Interviewer: What surface does the binder cover on this thiol peroxidase?

Designer: A hydrophobic patch of leucine, proline and phenylalanine side chains, bordered by arginines and lysines. Two binder helices lie across it, and loops reach its edges. All structures and binding effects here are computed, not measured.

Interviewer: The target sequence is MAKTALKGNPVSTSGELPPKGSKAPPFKLVAADLSEKSPSDYAGKKKVLNIFPSIDTSVCATSVRTFNEKASGKDGVVVLNISVDLPFAAKRFCAAEGLEGVATLSAFRSTFPTDYGVKLMDGPMKGLLARAVVVLDENDDVLHRQLVDDIVHEPDYDAALAVL

The binder starts as GYYFFFDSEEEAEAAMQAFLRRVGAKSLPDLSEEGALRFMQMMLQQKIAFYRRRGDAEGLRNAEEELRLVEAELQ

Computed backbone of the complex, before any changes:
């Protein structure tokens, strides 16, 4: 288990993020159009996994917008915004924010939360995802990982972008 | 993450297990396409109750819109 916090209160995760330099675990996640996506759907691209508790919070919305602004237009890069929100929450968010090109993936029926060690195991957000960033190269090897030290803090965007 | 909108982990787990038994599935990944929509429907009903108790009008309106979308897909 790893540790993060919610407003300074300790929270445990289900495990560790995939180690830098390792092959990332596979995933099956549900896109806003209800299709299932796996790493093969993004083959040949570097992948920024923007992981967060819920699209319905302001910090999560800020992170989605910020990664979209800074990374989504780069050749060979895709940003995957991942939470356990149901796909229709992501669809509503993208429509309301004018972000229809943004990829949102739902872990609501996936083993991703445990496979990536990001499931919150205690506290008032138990069952949601920690705030984390994982950057994968074109072959799904881990270039960068960050478990954010408190769920209410933004990730280090510059550190994630530096490996792209 | 379905636990967040329930009063307790026990309530959430019981609701999930009852749902899986009702649809004949072993786990959430094993749900059919219709089963996944029905699970989403149940979760959105719970999300609506959660935001209603908190008096969160924006959260409630958003959850109600999401439920309408799920129900349209079930047509």
């Amino acid at each position: 288990m790893a540790k993060t916090a919610l407003k300074g209160n300790p929270v445990s995760t289900s495990g560790e993020l995939p180690p830098k330099g390792s092959k990332a675990p596979p995933f099956k996640l549900v896109a806003a159009d209800l299709s299932e996506k796996s790493p093969s759907d993004y083959a040949g691209k570097k992948k920024v996994l923007n992981i967060f508790p819920s699209i319905d919070t302001s910090v999560c919305a800020t992170s989605v917008r910020t990664f979209n602004e800074k990374a989504s237009g780069k050749d060979g890069v895709v940003v995957l915004n991942i939470s356990v929100d149901l796909p229709f929450a992501a669809k509503r968010f993208c429509a309301a924010e004018g972000l229809e090109g943004v990829a949102t993936l739902s872990a609501f029926r996936s083993t991703f939360p445990t496979d990536y060690g990001v499931k919150l195991m205690d506290g008032p957000m138990k069952g949601l995802l920690a705030r984390a960033v994982v950057v994968l190269d074109e072959n799904d090897d881990v270039l960068h990982r960050q478990l954010v030290d408190d769920i209410v803090h933004e990730p280090d965007y510059d550190a994630a972008l530096a490996v792209l | 993450g379905y636990y967040f909108f329930f009063d307790s982990e026990e309530e959430a787990e019981a609701a999930m297990q009852a749902f899986l038994r009702r649809v004949g599935a072993k786990s959430l990944p094993d749900l059919s396409e219709e089963g996944a929509l029905r699970f989403m429907q149940m979760m959105l009903q719970q999300k609506i109750a959660f935001y209603r108790r908190r008096g969160d009008a924006e959260g409630l309106r958003n959850a109600e819109e999401e439920l309408r979308l799920v129900e349209a897909e079930l047509q």

The first trial is L31F, in a binder loop. What happens?

Designer: A large predicted loss. Leu31 makes a backbone hydrogen bond to target Arg109, and the variant cannot be placed reliably. Phenylalanine offers the same backbone, so its bulk may disturb the loop.

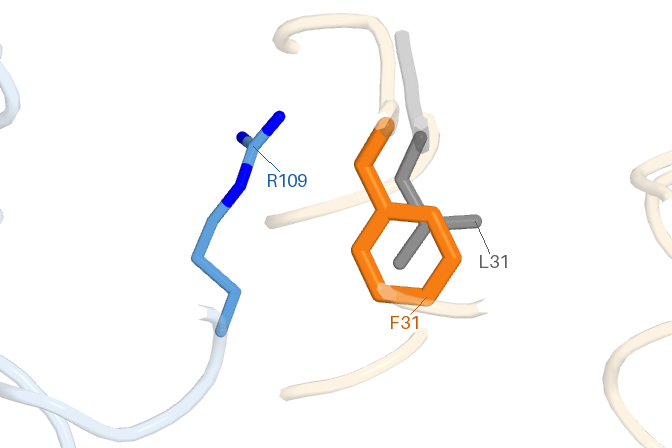
L31F near target Arg109, overlaid on the earlier pose, with the old side chain gray, the new one orange and target residues blue. These views use one predicted model apiece and draw its polar contacts as dashes; some don't hold up in repeat predictions, and the text doesn't count them.

Interviewer: And Y3W, near the binder's amino terminus?

Designer: It is predicted to be tolerated. Tyr3 rests against target Gly127, whereas tryptophan meets Lys119, and binder Pro29 loses touch with Arg109. Either aromatic ring seems acceptable at this edge. The baseline, our best design so far, stays unchanged.

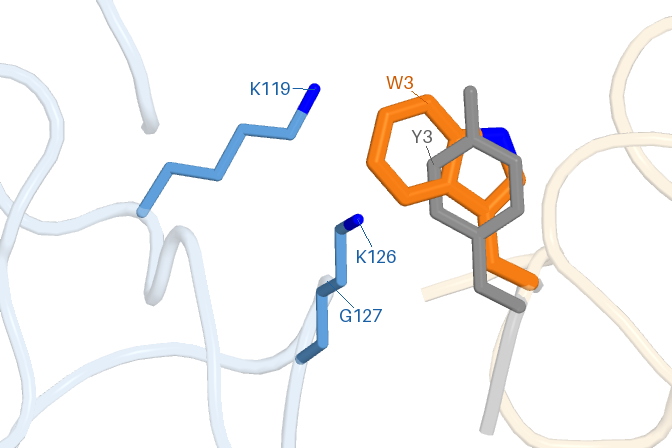
Y3W with target Lys119, Lys126 and Gly127.

Interviewer: What about F4E, next door?

Designer: That is predicted to bind worse. Phe4 only grazes target Pro124, yet with glutamate the binding mode becomes uncertain. A charge may be unwelcome where a nonpolar ring sat.

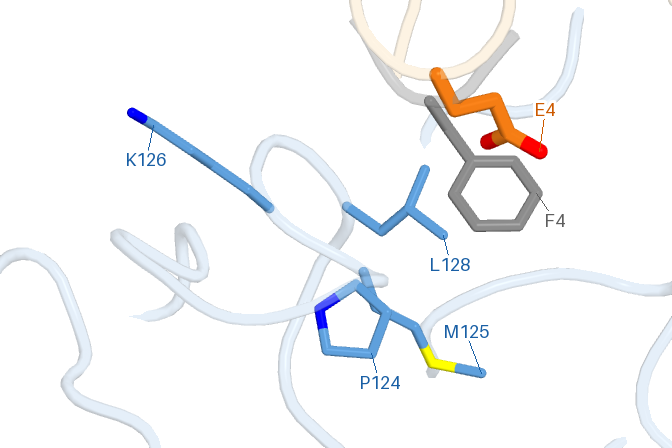
F4E with target Pro124, Met125, Lys126 and Leu128.

Interviewer: How does N62D fare, in the third helix?

Designer: It underperforms in silico. Asn62 lies against target Arg92, so an acid might look attractive, but no dependable pose emerges to show a salt bridge.

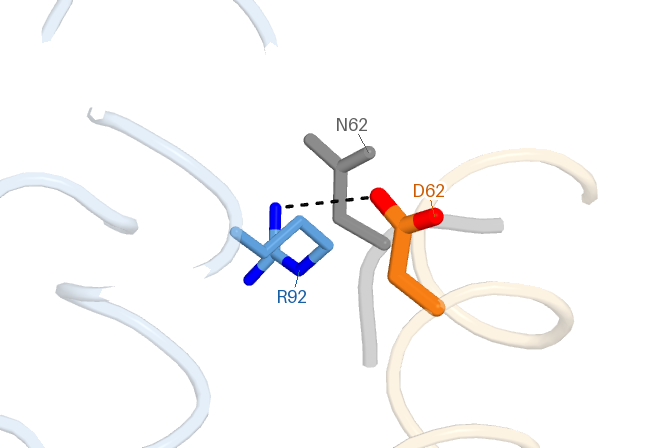
N62D beside target Arg92.

Interviewer: And N62S?

Designer: Also a predicted loss, again with uncertain placement. Since a charged and a smaller neutral replacement both fall short, asparagine's particular shape and amide group may suit Arg92. Asn62 stays.

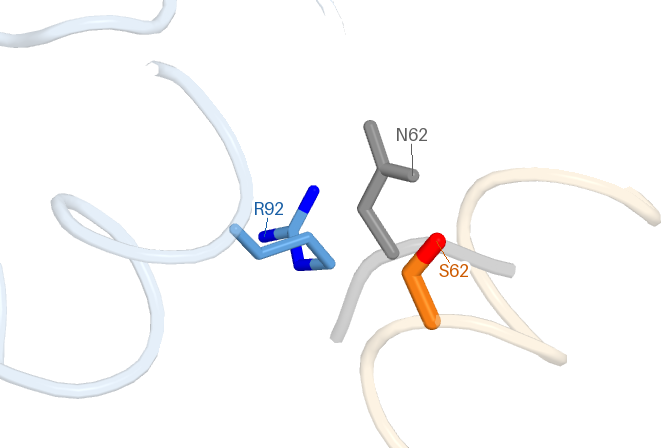
N62S beside target Arg92.

Interviewer: What comes of G1Y+P29D+E66A?

Designer: It is predicted to bind far worse. In the baseline, Gly1 hydrogen-bonds to target Gly127 backbone to backbone, Pro29 touches Arg109, and Glu66 contacts Phe88 and Ala89 while forming a salt bridge with Arg92. Alanine cannot make that bridge, but with three substitutions and no trustworthy pose, the blame cannot be assigned.

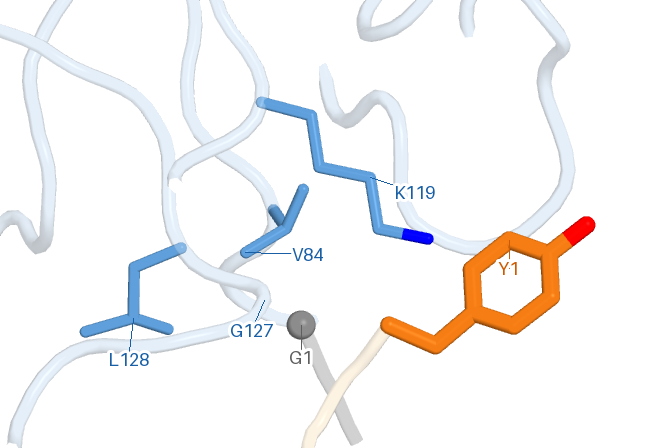
G1Y overlaid on the earlier pose, with target Val84, Lys119, Gly127 and Leu128.

Interviewer: What does I48V do, in the second helix?

Designer: It brings a predicted gain and becomes the baseline. Neither isoleucine nor valine contacts the target consistently, though binder Leu28 gains a backbone hydrogen bond to Arg109. Removing a methyl group may adjust the binder's own packing; the local contacts offer no explanation.

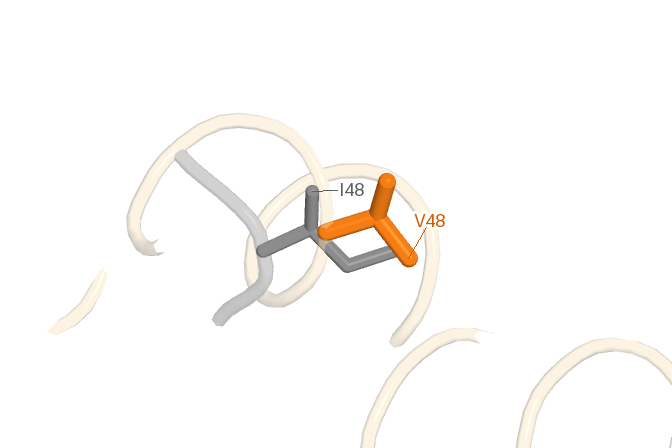
I48V, with no target residue close enough to be drawn.

Interviewer: How about F4M on that baseline?

Designer: Predicted binding is about the same. Phe4 now leans on target Leu128, as does methionine, and binder Tyr3 picks up Lys126. Taken with the glutamate result, this suggests that nonpolar character matters more here than a ring. Phe4 is retained.

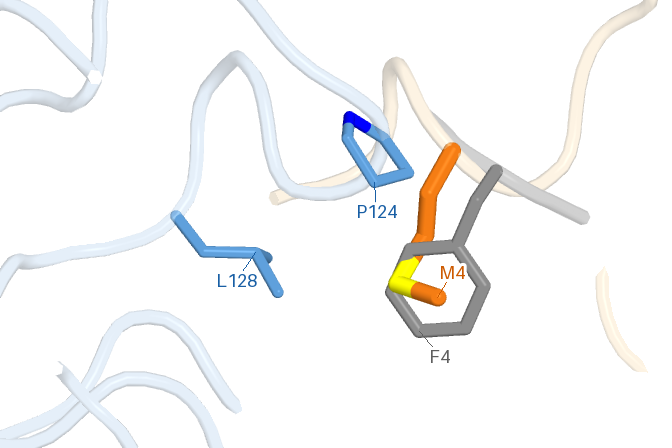
F4M with target Pro124 and Leu128.

Interviewer: What is the result for D30H+L69N+E73F?

Designer: The combination is predicted to diminish binding. Loop position 30 just brushes target Arg109 either way. In the third helix, Asn69 still meets Phe88, but offers a polar amide in place of leucine's hydrocarbon. Phe73 keeps Glu73's contact with Phe88 and loses the one with Leu34. Either helix change could be costly, but neither is isolated.

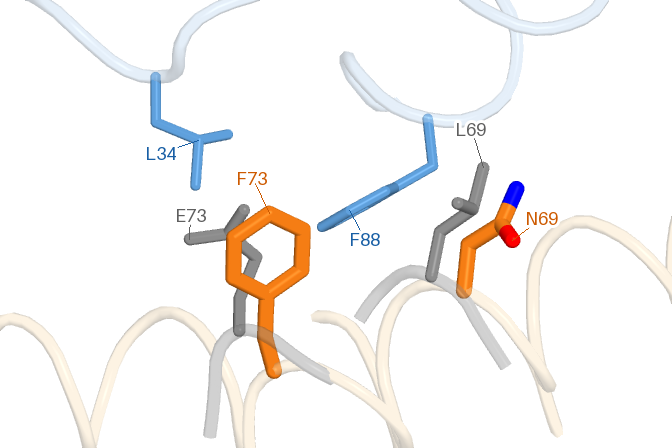
E73F and L69N with target Leu34 and Phe88.

Interviewer: And L37M+F39R+M40F, all in the second helix?

Designer: That is predicted to be severely damaging. Leu37 sits against target Phe88, Phe39 against Phe108, and Met40 spans Leu86, Pro87, Phe88 and Phe108. The variant has no convincing pose. A charge or a rigid ring could plausibly disrupt this hydrophobic fit, though the substitutions cannot be judged separately.

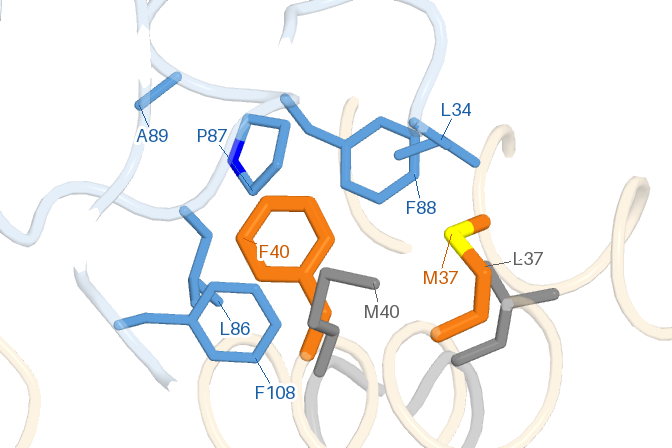
M40F and L37M overlaid on the earlier pose, with target Leu34, Leu86, Pro87, Phe88, Ala89 and Phe108.

Interviewer: What happens with P29R, in the loop before that helix?

Designer: It outperforms the baseline in silico and is carried forward alongside Val48. Both proline and arginine make a backbone hydrogen bond to target Arg109, so the contacts leave the gain unexplained. Releasing proline's backbone constraint may let the loop settle more comfortably.

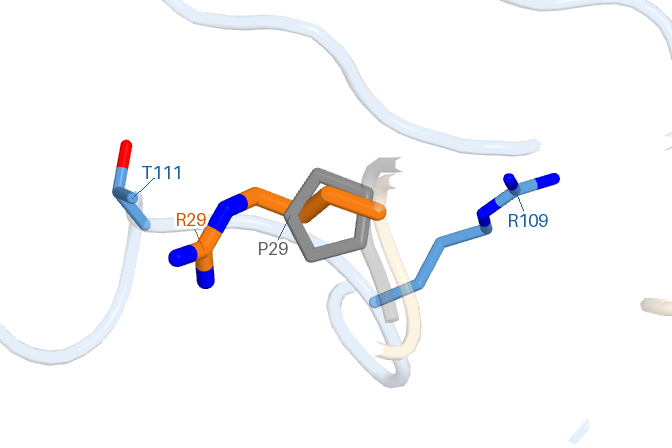
P29R with target Arg109 and Thr111.

Interviewer: And A36L, in the second helix?

Designer: No real change is predicted, so it is set aside. Ala36 skims target Arg109; leucine skims both Arg109 and Phe108. Binder Arg29 gains a salt bridge to target Glu36 but approaches the like-charged Arg109, and both Arg29 and Leu31 lose their backbone bonds to Arg109. Binder Glu9 switches its salt bridge from Lys126 to Lys119. These exchanges may roughly cancel.

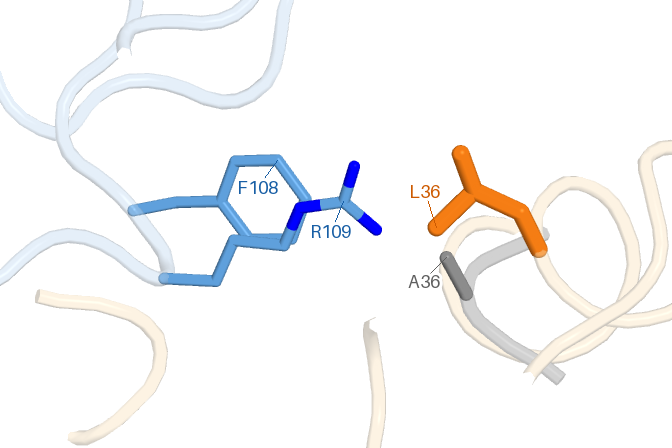
A36L with target Phe108 and Arg109.

Interviewer: What about E66D, in the third helix?

Designer: The predicted loss is large. Aspartate keeps the salt bridge to target Arg92 and the contact with Phe88, but no longer nestles against Ala89 and Arg92. Escaping the nearby negative charge of target Asp56 does not compensate, nor does a new contact between binder Phe4 and Pro124. I infer that glutamate's extra methylene provides reach and packing that charge alone cannot replace.

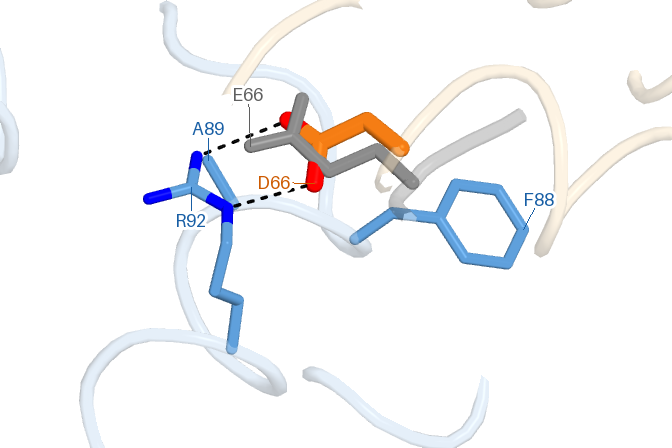
E66D with target Phe88, Ala89 and Arg92.

Interviewer: Does the same acid swap in reverse, D7E, matter in the first loop?

Designer: It is predicted to be neutral and is not kept. Neither side chain holds a contact with the target, which probably explains why length matters little here.

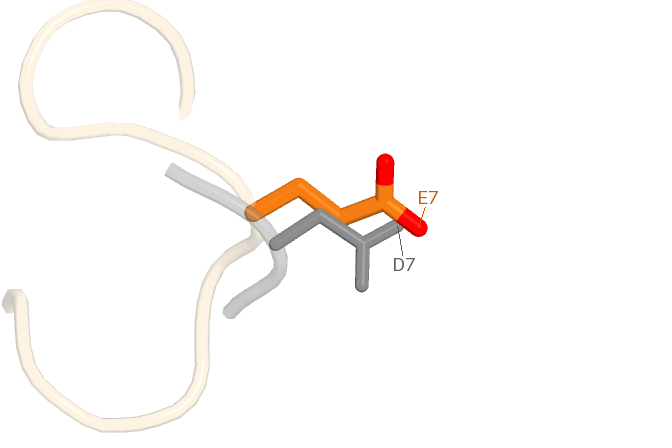
D7E, with no target residue near enough to show.

Interviewer: How does G35D+A36L+L44I do, along the second helix?

Designer: It is predicted to boost binding, and all three join the baseline. Leu36 now rests against target Phe108, while Ile44 keeps leucine's contact with Leu86 and adds Phe88. Position 35 has no lasting target contact before or after. Binder Arg29 meets target Lys28 and forms a salt bridge with Glu36, while sitting close to the like-charged Arg109. Arg29 and Leu31 give up their backbone bonds to Arg109, and Met40 leaves Phe108.

Fuller coverage of the two target phenylalanines may explain the gain. However, A36L alone is neutral in silico, and the other two are never separated, so the credit belongs to the set.

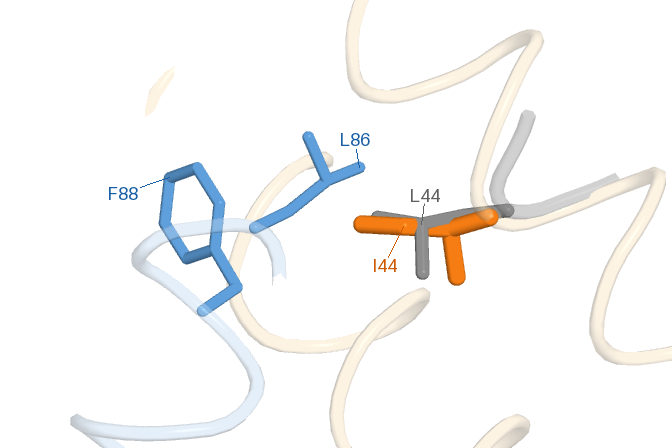
L44I with target Leu86 and Phe88.

Interviewer: And D7E in this new setting?

Designer: Again, predicted binding hardly moves. Both acids remain without a steady target partner, and Asp7 stays.

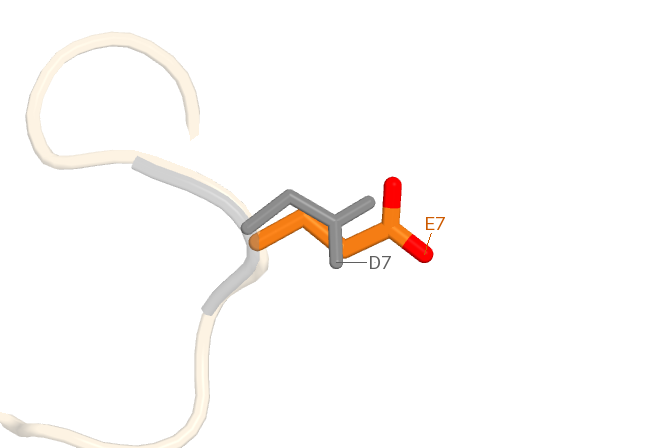
D7E on the updated baseline, with no target residue within drawing range.

Interviewer: What does L36R do?

Designer: It is predicted to bind much worse. Leucine's contact with target Phe108 disappears, and arginine lies against Arg109, positive beside positive. Binder Leu28 loses its backbone bond to Arg109, and Arg29 loses target Lys28 and Glu36, while Glu73 gains Leu34. Repulsion and lost hydrophobic contact probably unsettle this edge, which accepts either alanine or leucine.

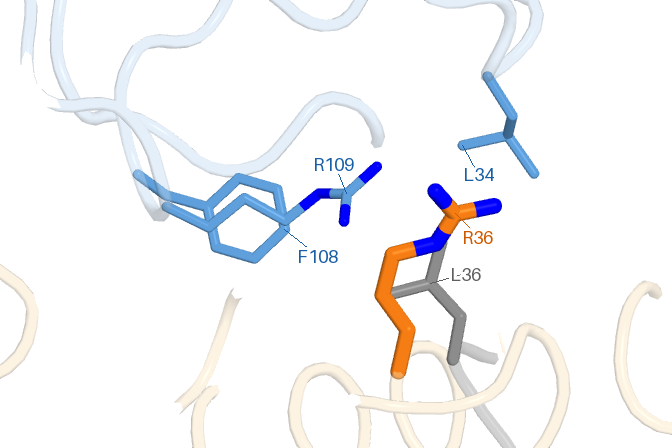
L36R with target Leu34, Phe108 and Arg109.

Interviewer: Which design comes out best overall?

Designer: The one carrying P29R+G35D+A36L+L44I+I48V. It is predicted to bind far better than the start, with a confidently modelled interface. Its sequence is GYYFFFDSEEEAEAAMQAFLRRVGAKSLRDLSEEDLLRFMQMMIQQKVAFYRRRGDAEGLRNAEEELRLVEAELQ

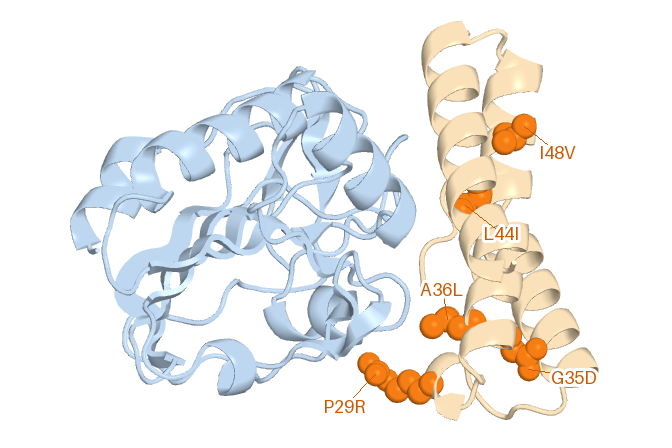
The final complex, with the target pale blue, the binder pale orange and side chains that differ from the start as orange spheres.

Interviewer: So what does this target want from a binder?

Designer: The predictions favor a broad hydrophobic cover over target Leu34, Leu86, Pro87, Phe88 and Phe108. Binder Leu37, Met40, Met43 and Ile44 cover the first four between them, Leu69 and Val70 also meet Phe88, and Leu36 and Phe39 take Phe108. Position 4 suits a nonpolar side chain against Leu128.

Around the rim, they favor glutamate at binder position 66 and asparagine at 62, both against target Arg92, and arginine at 29, which can reach target Glu36. The Leu28 backbone bonds to Arg109. Binder Glu9, Lys47 and Glu73 add salt bridges to Lys119, Asp56 and Lys91 respectively, though their individual worth is untested. Valine is preferred to isoleucine at 48, away from the contact surface.

They argue against shortening Glu66, putting aspartate or serine at 62, glutamate at 4, phenylalanine at 31, or arginine at 36 beside target Arg109. Even where charges match, the predictions favor a side chain that also fits the surface.